The target is a Cro/Cl family transcriptional regulator.

Target sequence: MLKQIVVAHFGGISKTAIALKISHPAVCRWGDVIPEKQAFVIERITKGKLKYDPSLYAKNNAPAALK

Starting nanobody, numbered sequentially along the chain: QVQLVESGGGLVQAGDSLRLSCAASGRLLNIYTIAWFRQAPGKEREFVAAIRWSGGSTYYADSVRGRFTISKDNAKNTVNLRMNSLKSEDTAIYYCAALLRHVNPDGGEWLTVTYWGQGTQVTVSS

Predicted complex (target, then binder):
């Protein structure tokens, strides 16, 4: 589940944090892909409007050299 | 959702230059890191260079630093790899890839390859 889609759905970082009952800084720290646990929660609370995509969470790591 | 098409591969002499292009299409291209990987016969696929669409930060493998230049063209949705001073060791299939960034709860960062291109052959003869 992509952070950009989630933040757009709820109407901003603060509204996303409120909807998930987590801190504003916790949402700010998300990468391009949100934590998998939060993706399950969001699919449930949005009644499937935002869908969990298992392909985004597959173990397909890029090499550490990209750091 | 994202399609990547490489072009510009071919046969060149050692010391020559070559320009690869990766045409990206699909939704939300701005969130991806676009990278070049290569795979020589009998070896594992290895990282070459990457560029973030947002902000344009660039990254290079040590083996290509100073010889290769990655750039993007936002108008054409393309990522280019300019390869100078080519060596026989640069012979490989070159792949374009789209990457997404993950952040662990402890603040650790890691990237995943979400999409691969089909590859373009680069052959450097001595």
């Amino acid at each position: 589940m992509l952070k950009q889609i989630v933040v757009a759905h709820f109407g901003g970082i603060s509204k996303t944090a409120i909807a998930l009952k987590i801190s504003h800084p916790a949402v700010c720290r998300w990468g391009d892909v949100i934590p998998e646990k939060q993706a399950f929660v969001i699919e449930r609370i949005t009644k499937g409007k935002l869908k969990y995509d298992p392909s985004l969470y597959a173990k397909n790591n890029a090499p550490a050299a990209l750091k | 959702q994202v399609q990547l098409v490489e072009s510009g591969g071919g046969l060149v002499q050692a010391g020559d230059s070559l320009r690869l292009s990766c045409a990206a299409s699909g939704r939300l291209l701005n969130i991806y890191t676009i990278a070049w990987f290569r795979q020589a016969p009998g070896k594992e696929r290895e990282f070459v260079a990457a560029i973030r669409w947002s902000g344009g930060s660039t990254y290079y493998a040590d083996s290509v630093r100073g010889r290769f230049t990655i750039s993007k063209d936002n108008a054409k949705n393309t990522v280019n790899l300019r390869m100078n001073s080519l060596k026989s060791e640069d012979t490989a299939i070159y792949y374009c890839a789209a990457l997404l960034r993950h952040v662990n709860p402890d603040g650790g960062e890691w990237l995943t390859v979400t999409y691969w291109g089909q590859g373009t052959q680069v052959t450097v003869s001595s």

Every structure and binding outcome here is computed, and none is measured.

## Step 1

Q: In the binder's CDR3 loop, L99 rests on target A62 and L66, R101 hydrogen-bonds through its backbone to target D32 and V33, and E109's backbone bonds to target K67. How does L99E + R101Y + E109T compare with the starting design?

A: It probably underperforms by far, and no reliable pose emerges. Putting a charge against nonpolar target L66 is one plausible cause. The start remains the reference, the best design so far, and only swaps that improve on it carry forward.

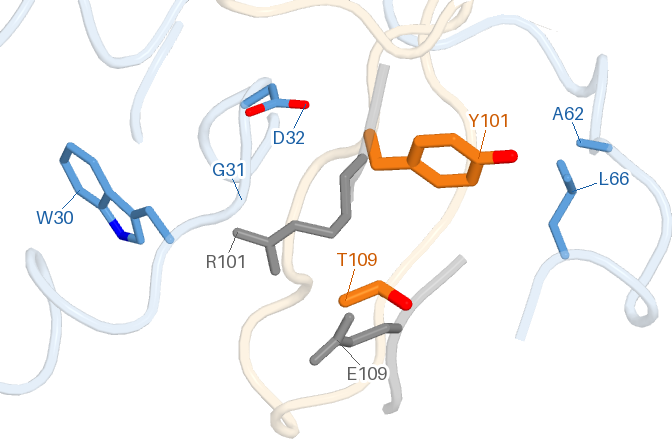
R101Y and E109T, overlaid on the earlier pose near target D32 and L66, with old side chains gray, new ones orange and target residues blue. Only one of the repeated predictions is pictured each time, with dashes for its possible hydrogen bonds; only those that persist from model to model count as bonds in the text.

## Step 2

Q: Also in CDR3, H102 touches target V33, E109 bonds to target K67, and T112 meets target N60. Does H102I + E109D + T112V raise, lower or preserve predicted binding?

A: It lowers it sharply. The binder cannot be placed with confidence, so no contacts explain the loss.

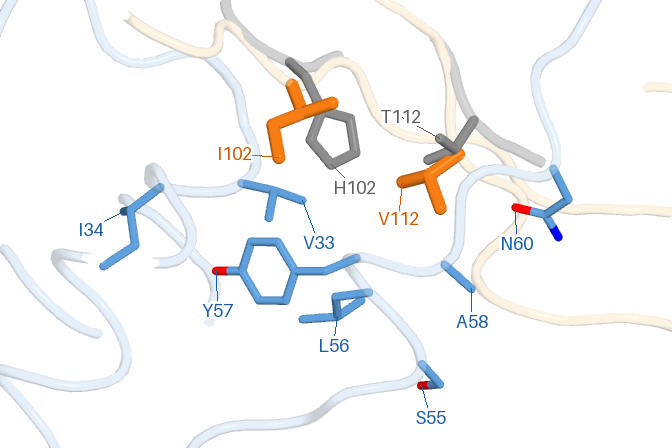
T112V and H102I near target V33, Y57 and N60.

## Step 3

Q: Y59 in CDR2 lies against target L66, and L100 in CDR3 against target D32 and V33. Is predicted binding better after Y59R + L100I?

A: No, it is much worse, and the pose is uncertain. Arginine may suit the target leucine poorly, or isoleucine's branch near the backbone may crowd the loop.

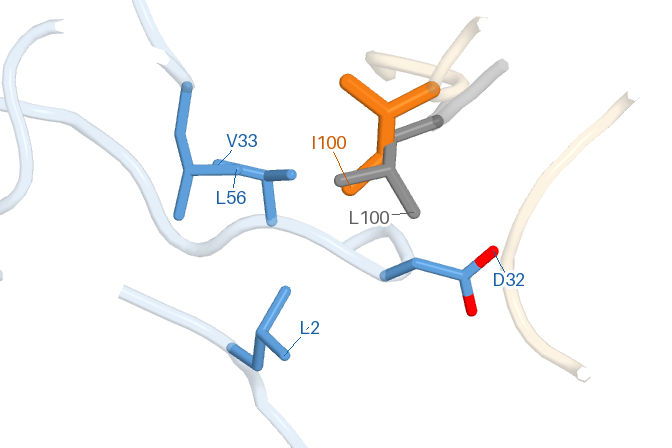
L100I near target L2, D32 and V33.

## Step 4

Q: In CDR3, L111 touches target L66 and shares a backbone hydrogen bond with target A62, while T114 only grazes target L56. What is the predicted effect of L111F + T114I?

A: Positive, and this becomes the reference. F111 keeps target L66 but loses the backbone bond, and I114 settles against target L56. Binder R52 gains a salt bridge to target D32 and binder H102 bonds to target L56's backbone, while some contacts with target N60 go. Larger nonpolar side chains may cover the target leucines better, though neither swap is tested alone.

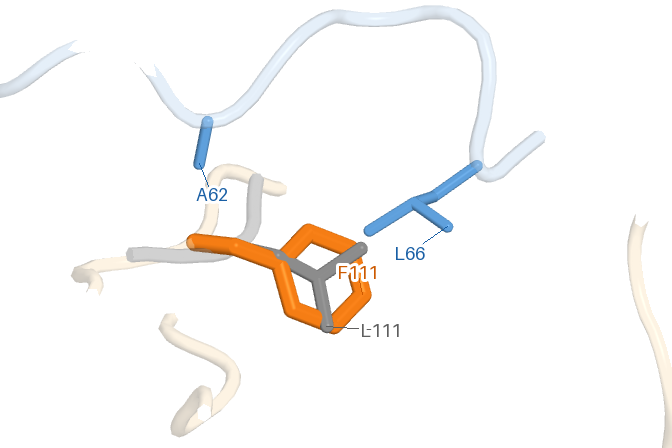
L111F beside target A62 and L66.

## Step 5

Q: L28 in CDR1 brushes target L2 and Q4. In CDR3, R101 pairs with the target backbone at D32 and V33, and W110 leans on target Y57 and K59. How does L28V + R101I + W110L compare with the reference?

A: It probably falls far short. V28 skims target Q4 and I101 keeps the backbone bonds, but L110 finds no steady partner. Binder T112 and V113 also lose hydrogen bonds, suggesting that this stretch of the loop loosens.

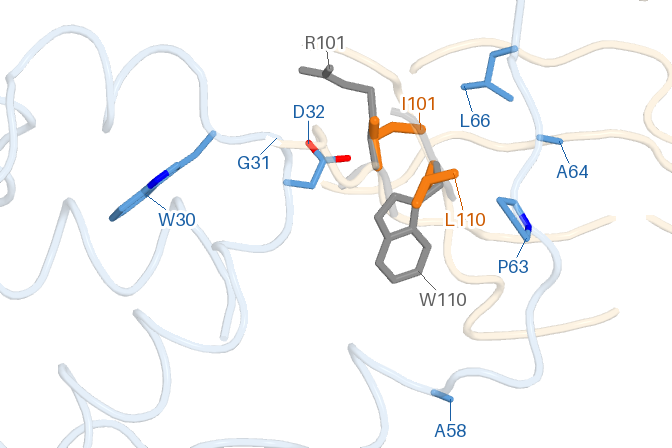
R101I and W110L with target D32, P63 and A64.

## Step 6

Q: In CDR1, L28 grazes target L2 and Q4, and I31 rests on that same L2. In CDR2, R52 forms the salt bridge to target D32. Does L28S + I31S + R52E raise, lower or preserve predicted binding?

A: It lowers it. S31 hydrogen-bonds to target Q4, but S28 and E52 make no lasting contact. The new bond probably cannot repay the lost charge pair and nonpolar packing.

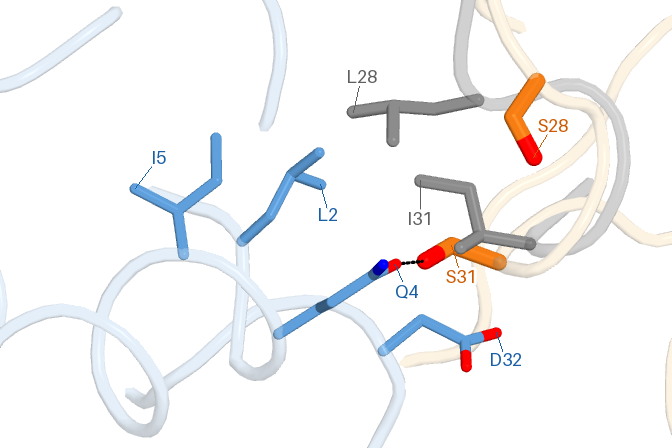
I31S and L28S near target L2, Q4 and I5.

## Step 7

Q: Binder R101 bonds to target D32 and V33, W110 meets target Y57 and K59, and F111 covers target L66. Is predicted binding better after R101W + W110Y + F111L?

A: No, it is far worse. W101 retains the backbone bonds and L111 still reaches target L66, but Y110 has no stable contact, and binder H102 leaves target Y57. Smaller side chains at 110 and 111 may support the loop less well.

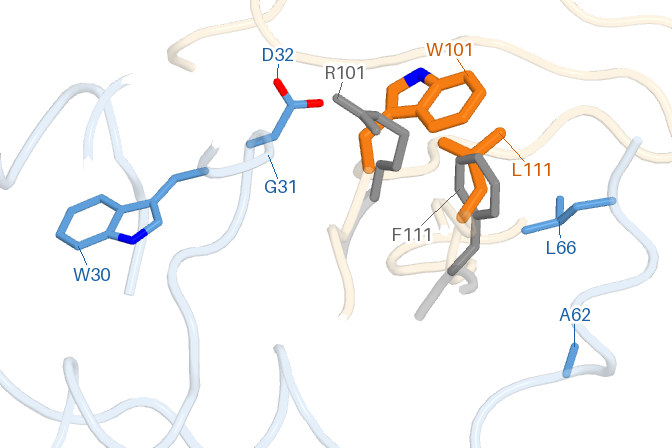
R101W and F111L with target D32, A62 and L66.

## Step 8

Q: Binder H102 contacts target V33, L56 and Y57, W110 lies on target Y57 and K59, and V113 touches target N60 and A62, bonding to the former through its backbone. What is the predicted effect of H102W + W110Q + V113P?

A: Strongly negative. W102 spreads over target V33, L56, Y57 and K59, but Q110 and P113 hardly reach the target, and binder I114 loses target L56. Proline lacks a backbone NH and restricts the chain, which may distort the loop.

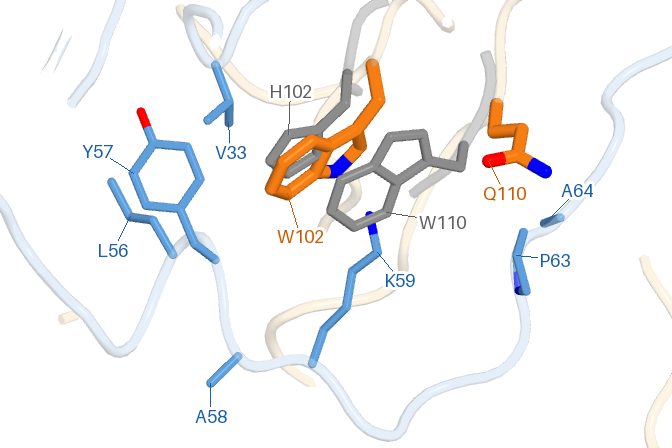
H102W and W110Q near target V33, Y57, K59 and A64.

## Step 9

Q: Binder H102 touches target V33 and Y57 and bonds to target L56's backbone. F111 covers target L66, and I114 covers target L56. How does H102R + F111L + I114A fare against the reference?

A: It probably does much worse. R102 keeps the packing without the hydrogen bond, L111 stays on target L66, and A114 scarcely reaches target L56. Binder R52's salt bridge also disappears. Thinner cover over the target leucines is a possible cause.

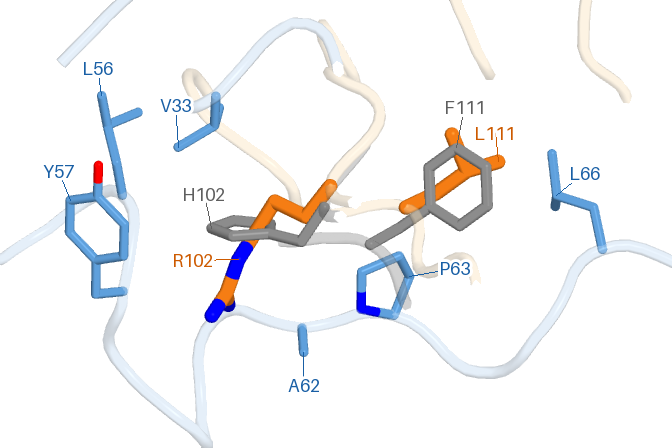
H102R and F111L with target V33, Y57 and L66.

## Step 10

Q: Binder R101 pairs with target D32 and V33, W110 rests on target Y57 and K59, and T112 bonds to target A58's backbone. Does R101I + W110Q + T112Q raise, lower or preserve predicted binding?

A: It raises it, and all three swaps join the reference. The pose shifts, and binder framework residues F37 and F47 release target P63. I101 keeps the backbone bonds and adds packing against target D32, while Q110 lies on target P63 and A64. Q112 hydrogen-bonds to the backbone of target S55, L56 and N61.

Glutamine's long reach and amide group plausibly suit that exposed backbone. R101I and W110Q each appear earlier in losing combinations, which hints at a role for T112Q without isolating it.

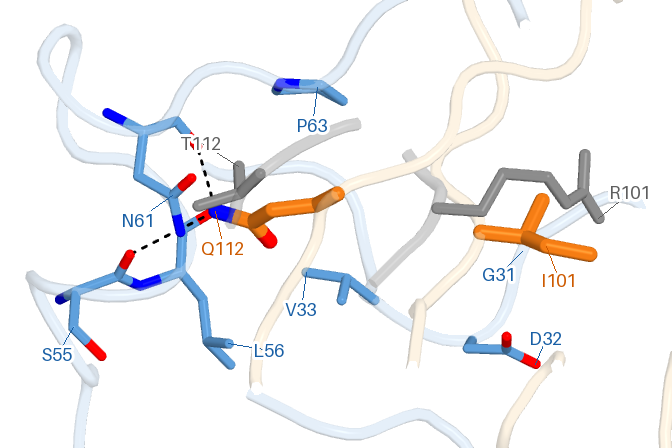
T112Q and R101I with target D32, S55, L56 and N61.

## Step 11

Q: Binder I101 pairs with target D32 and V33, Q110 touches target P63 and A64, and F111 covers target L66 while bonding to target A64's backbone. Is predicted binding better after I101W + Q110W + F111L?

A: No, it is much worse. In a shifted pose, W101 keeps the backbone pairing, but W110 has no steady partner and L111 loses its backbone bond. Binder Q112 is still present, so it seems to need suitable neighbours.

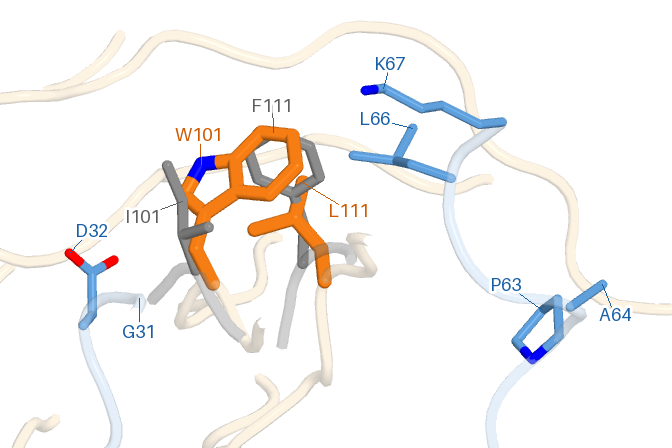
I101W and F111L near target D32, A64, L66 and K67.

## Step 12

Q: In CDR3, V103 skims target R29, W30 and G31, and Q112 bonds to target S55, L56 and N61. What is the predicted effect of V103L + Q112N?

A: Heavily negative. The pose moves, L103 only brushes target R29, and N112 loses the hydrogen bonds. Asparagine carries the same amide on a chain one carbon shorter, so reach is the likely problem, although V103L may contribute.

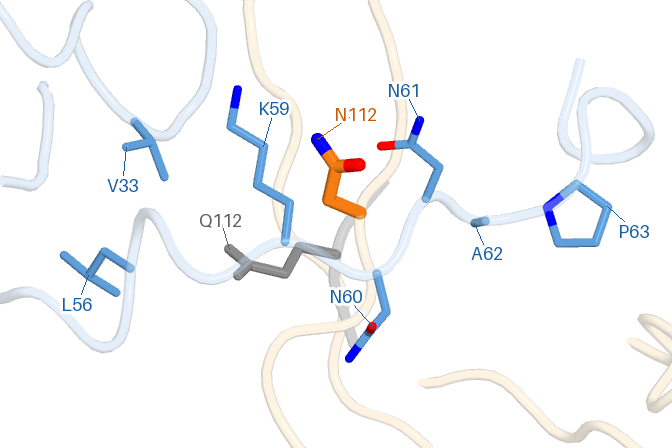
Q112N near target L56, N60, N61 and A62.

## Step 13

Q: Binder L100 nestles against target L2, D32 and V33, I101 pairs with the latter two, and F111 holds target A64 and L66. How does L100G + I101V + F111Y compare with the reference?

A: It probably trails by a wide margin. The pose shifts, leaving G100 only faintly in touch with target D32. V101 keeps its backbone bonds, Y111 keeps only target L66, and binder R52 loses its salt bridge. Glycine removes a nonpolar side chain and adds flexibility, either of which could hurt.

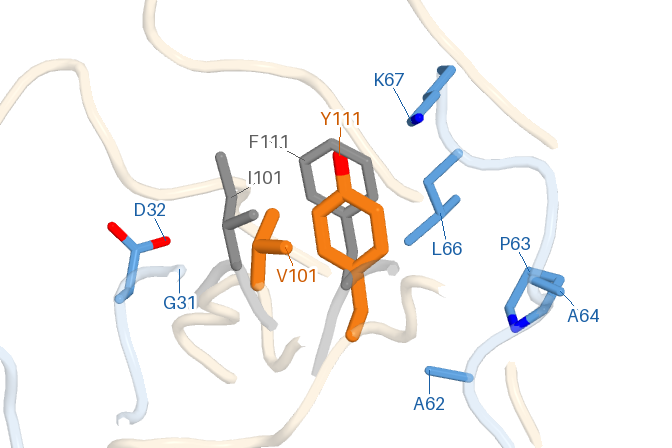
I101V and F111Y with target D32, A64 and L66.

## Step 14

Q: Binder I101 lies along target D32 and V33, Q110 meets target P63 and A64, and V113's backbone bonds to target N61. Does I101V + Q110L + V113Y raise, lower or preserve predicted binding?

A: It lowers it greatly, leaving no trustworthy pose. A bulky tyrosine might crowd the loop, but there are no contacts to confirm this.

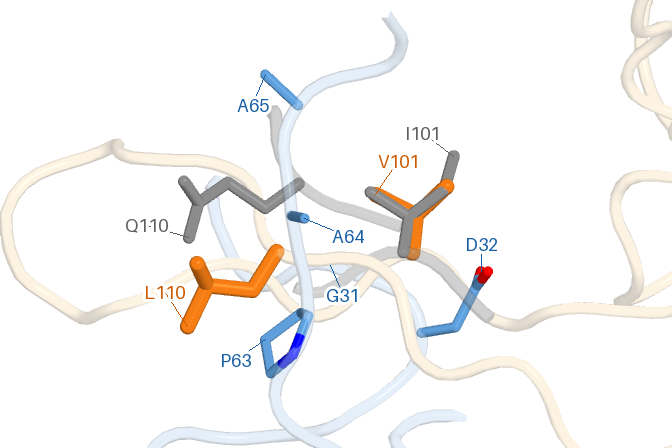
I101V and Q110L, overlaid on the earlier pose near target D32, P63 and A64.

## Step 15

Q: Y59 in CDR2 now has no steady target contact, while F111 engages target A64 and L66. Is predicted binding better after Y59Q + F111E?

A: No, it is far worse. Neither new residue holds the target, and binder Q110 loses target P63 and A64. Since binder Y59 is already idle, the likelier cause is a charged glutamate replacing the ring against target L66.

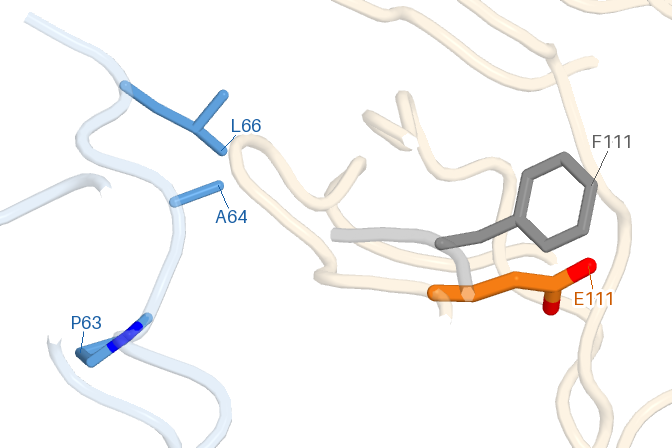
F111E beside target P63, A64 and L66.

## Step 16

Q: Binder Q110 touches target P63 and A64, F111 covers target L66, and Q112 bonds to the backbone of target S55, L56 and N61. What is the predicted effect of Q110K + F111L + Q112E?

A: Very negative, with no dependable placement of the binder. Charged glutamate cannot donate hydrogen bonds to backbone carbonyls as glutamine can, which may be part of the reason.

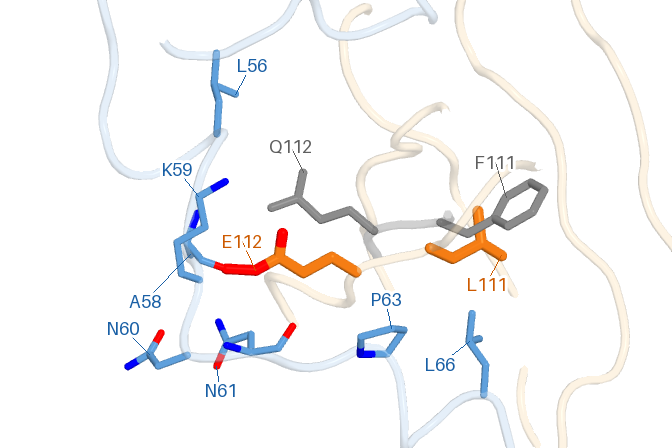
Q112E and F111L near target L56, N61 and L66.

## Step 17

Q: Binder L100 sits against target L2, D32 and V33, and I101 pairs with the latter two. How does L100F + I101V measure up to the reference?

A: It probably underperforms badly. Yet F100 keeps those partners and adds target L56, and V101 retains its contacts, so the local picture does not explain the drop. Elsewhere, binder I31, H102 and Q110 lose target Q4, P63 and A64 respectively, perhaps because the larger ring displaces its neighbours.

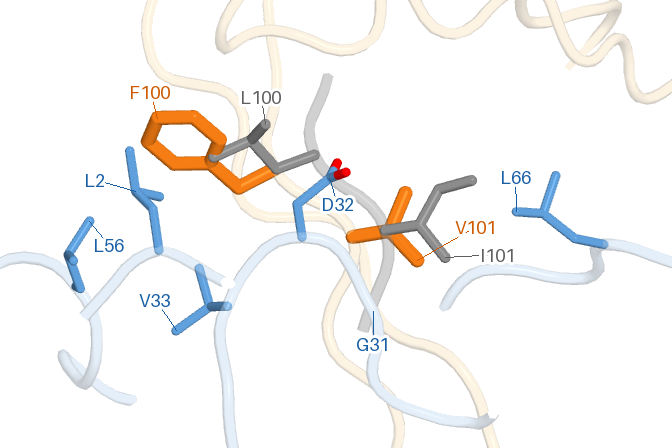
L100F and I101V with target L2, D32, V33 and L56.

## Step 18

Q: Binder I31 touches target L2 and Q4, while binder R52 and I101 both engage target D32. Does I31V + R52E + I101F raise, lower or preserve predicted binding?

A: It lowers it steeply, and the pose is unresolved. As in step 6, glutamate may be repelled by target D32, though neither step isolates R52E.

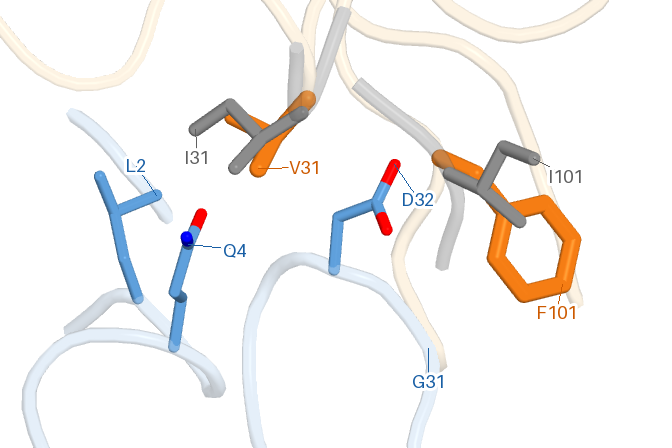
I101F and I31V near target L2, Q4 and D32.

## Step 19

Q: Binder H102 rests on target V33 and P63, and Q112 bonds to target S55, L56 and N61. Is predicted binding better after H102Y + Q112I?

A: No, it is much worse, and no convincing pose appears. Isoleucine cannot make glutamine's side-chain hydrogen bonds, and tyrosine may be too large at 102.

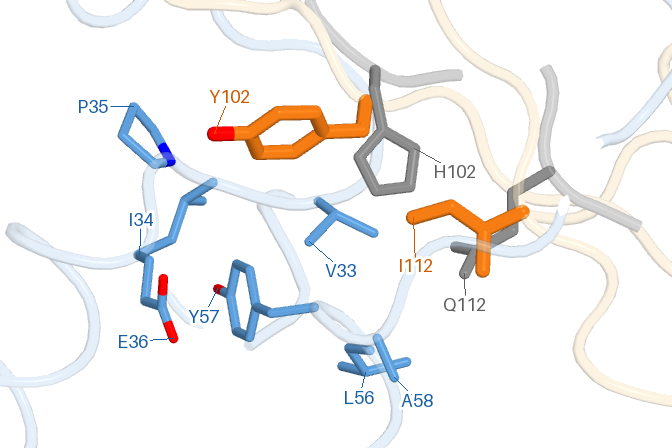
Q112I and H102Y near target V33, L56 and Y57.

## What the predictions favor

The best design comes from step 10. It carries R101I + W110Q + L111F + T112Q + T114I and is predicted to bind far better than the start.

Final sequence: QVQLVESGGGLVQAGDSLRLSCAASGRLLNIYTIAWFRQAPGKEREFVAAIRWSGGSTYYADSVRGRFTISKDNAKNTVNLRMNSLKSEDTAIYYCAALLIHVNPDGGEQFQVIYWGQGTQVTVSS

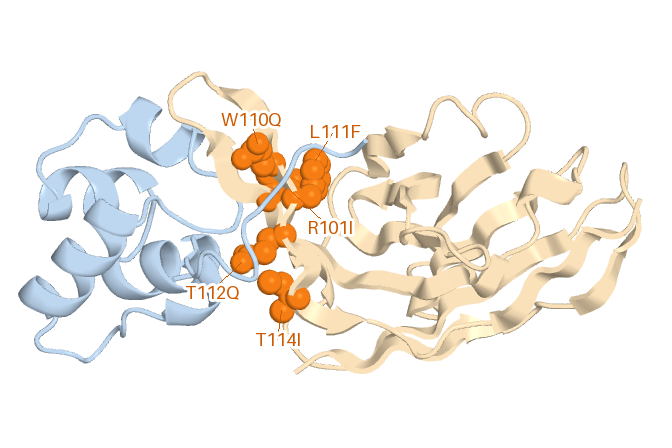
The final complex, with the target pale blue, the binder pale orange and side chains that differ from the start as orange spheres.

CDR3 carries most of the modelled interface. Because every step combines swaps, the preferences at single positions are inferences.

Around target D32 and V33, the predictions favor leucine at binder position 100, isoleucine at 101 and histidine at 102. The hydrogen bonds at 101 come from its backbone and survive several side chains, so loop placement seems to matter most there. A positive binder R52 complements target D32, and nonpolar binder I31 covers target L2.

Along the target's C-terminal stretch, they favor glutamine at binder position 112, long enough to bond to the backbone of target S55, L56 and N61, and another at 110 against target P63 and A64. Target L66 suits a nonpolar surround of binder F111, L99 and F47. Binder I114 is carried along, but is not among the final interface contacts.

The predictions disfavor acidic residues at binder positions 52, 99, 111 and 112, a shorter or nonpolar side chain at 112, glycine or a bulky ring at 100, and proline or tyrosine at 113. Extra contacts at one position are not expected to help if the rest of the loop loses its hold.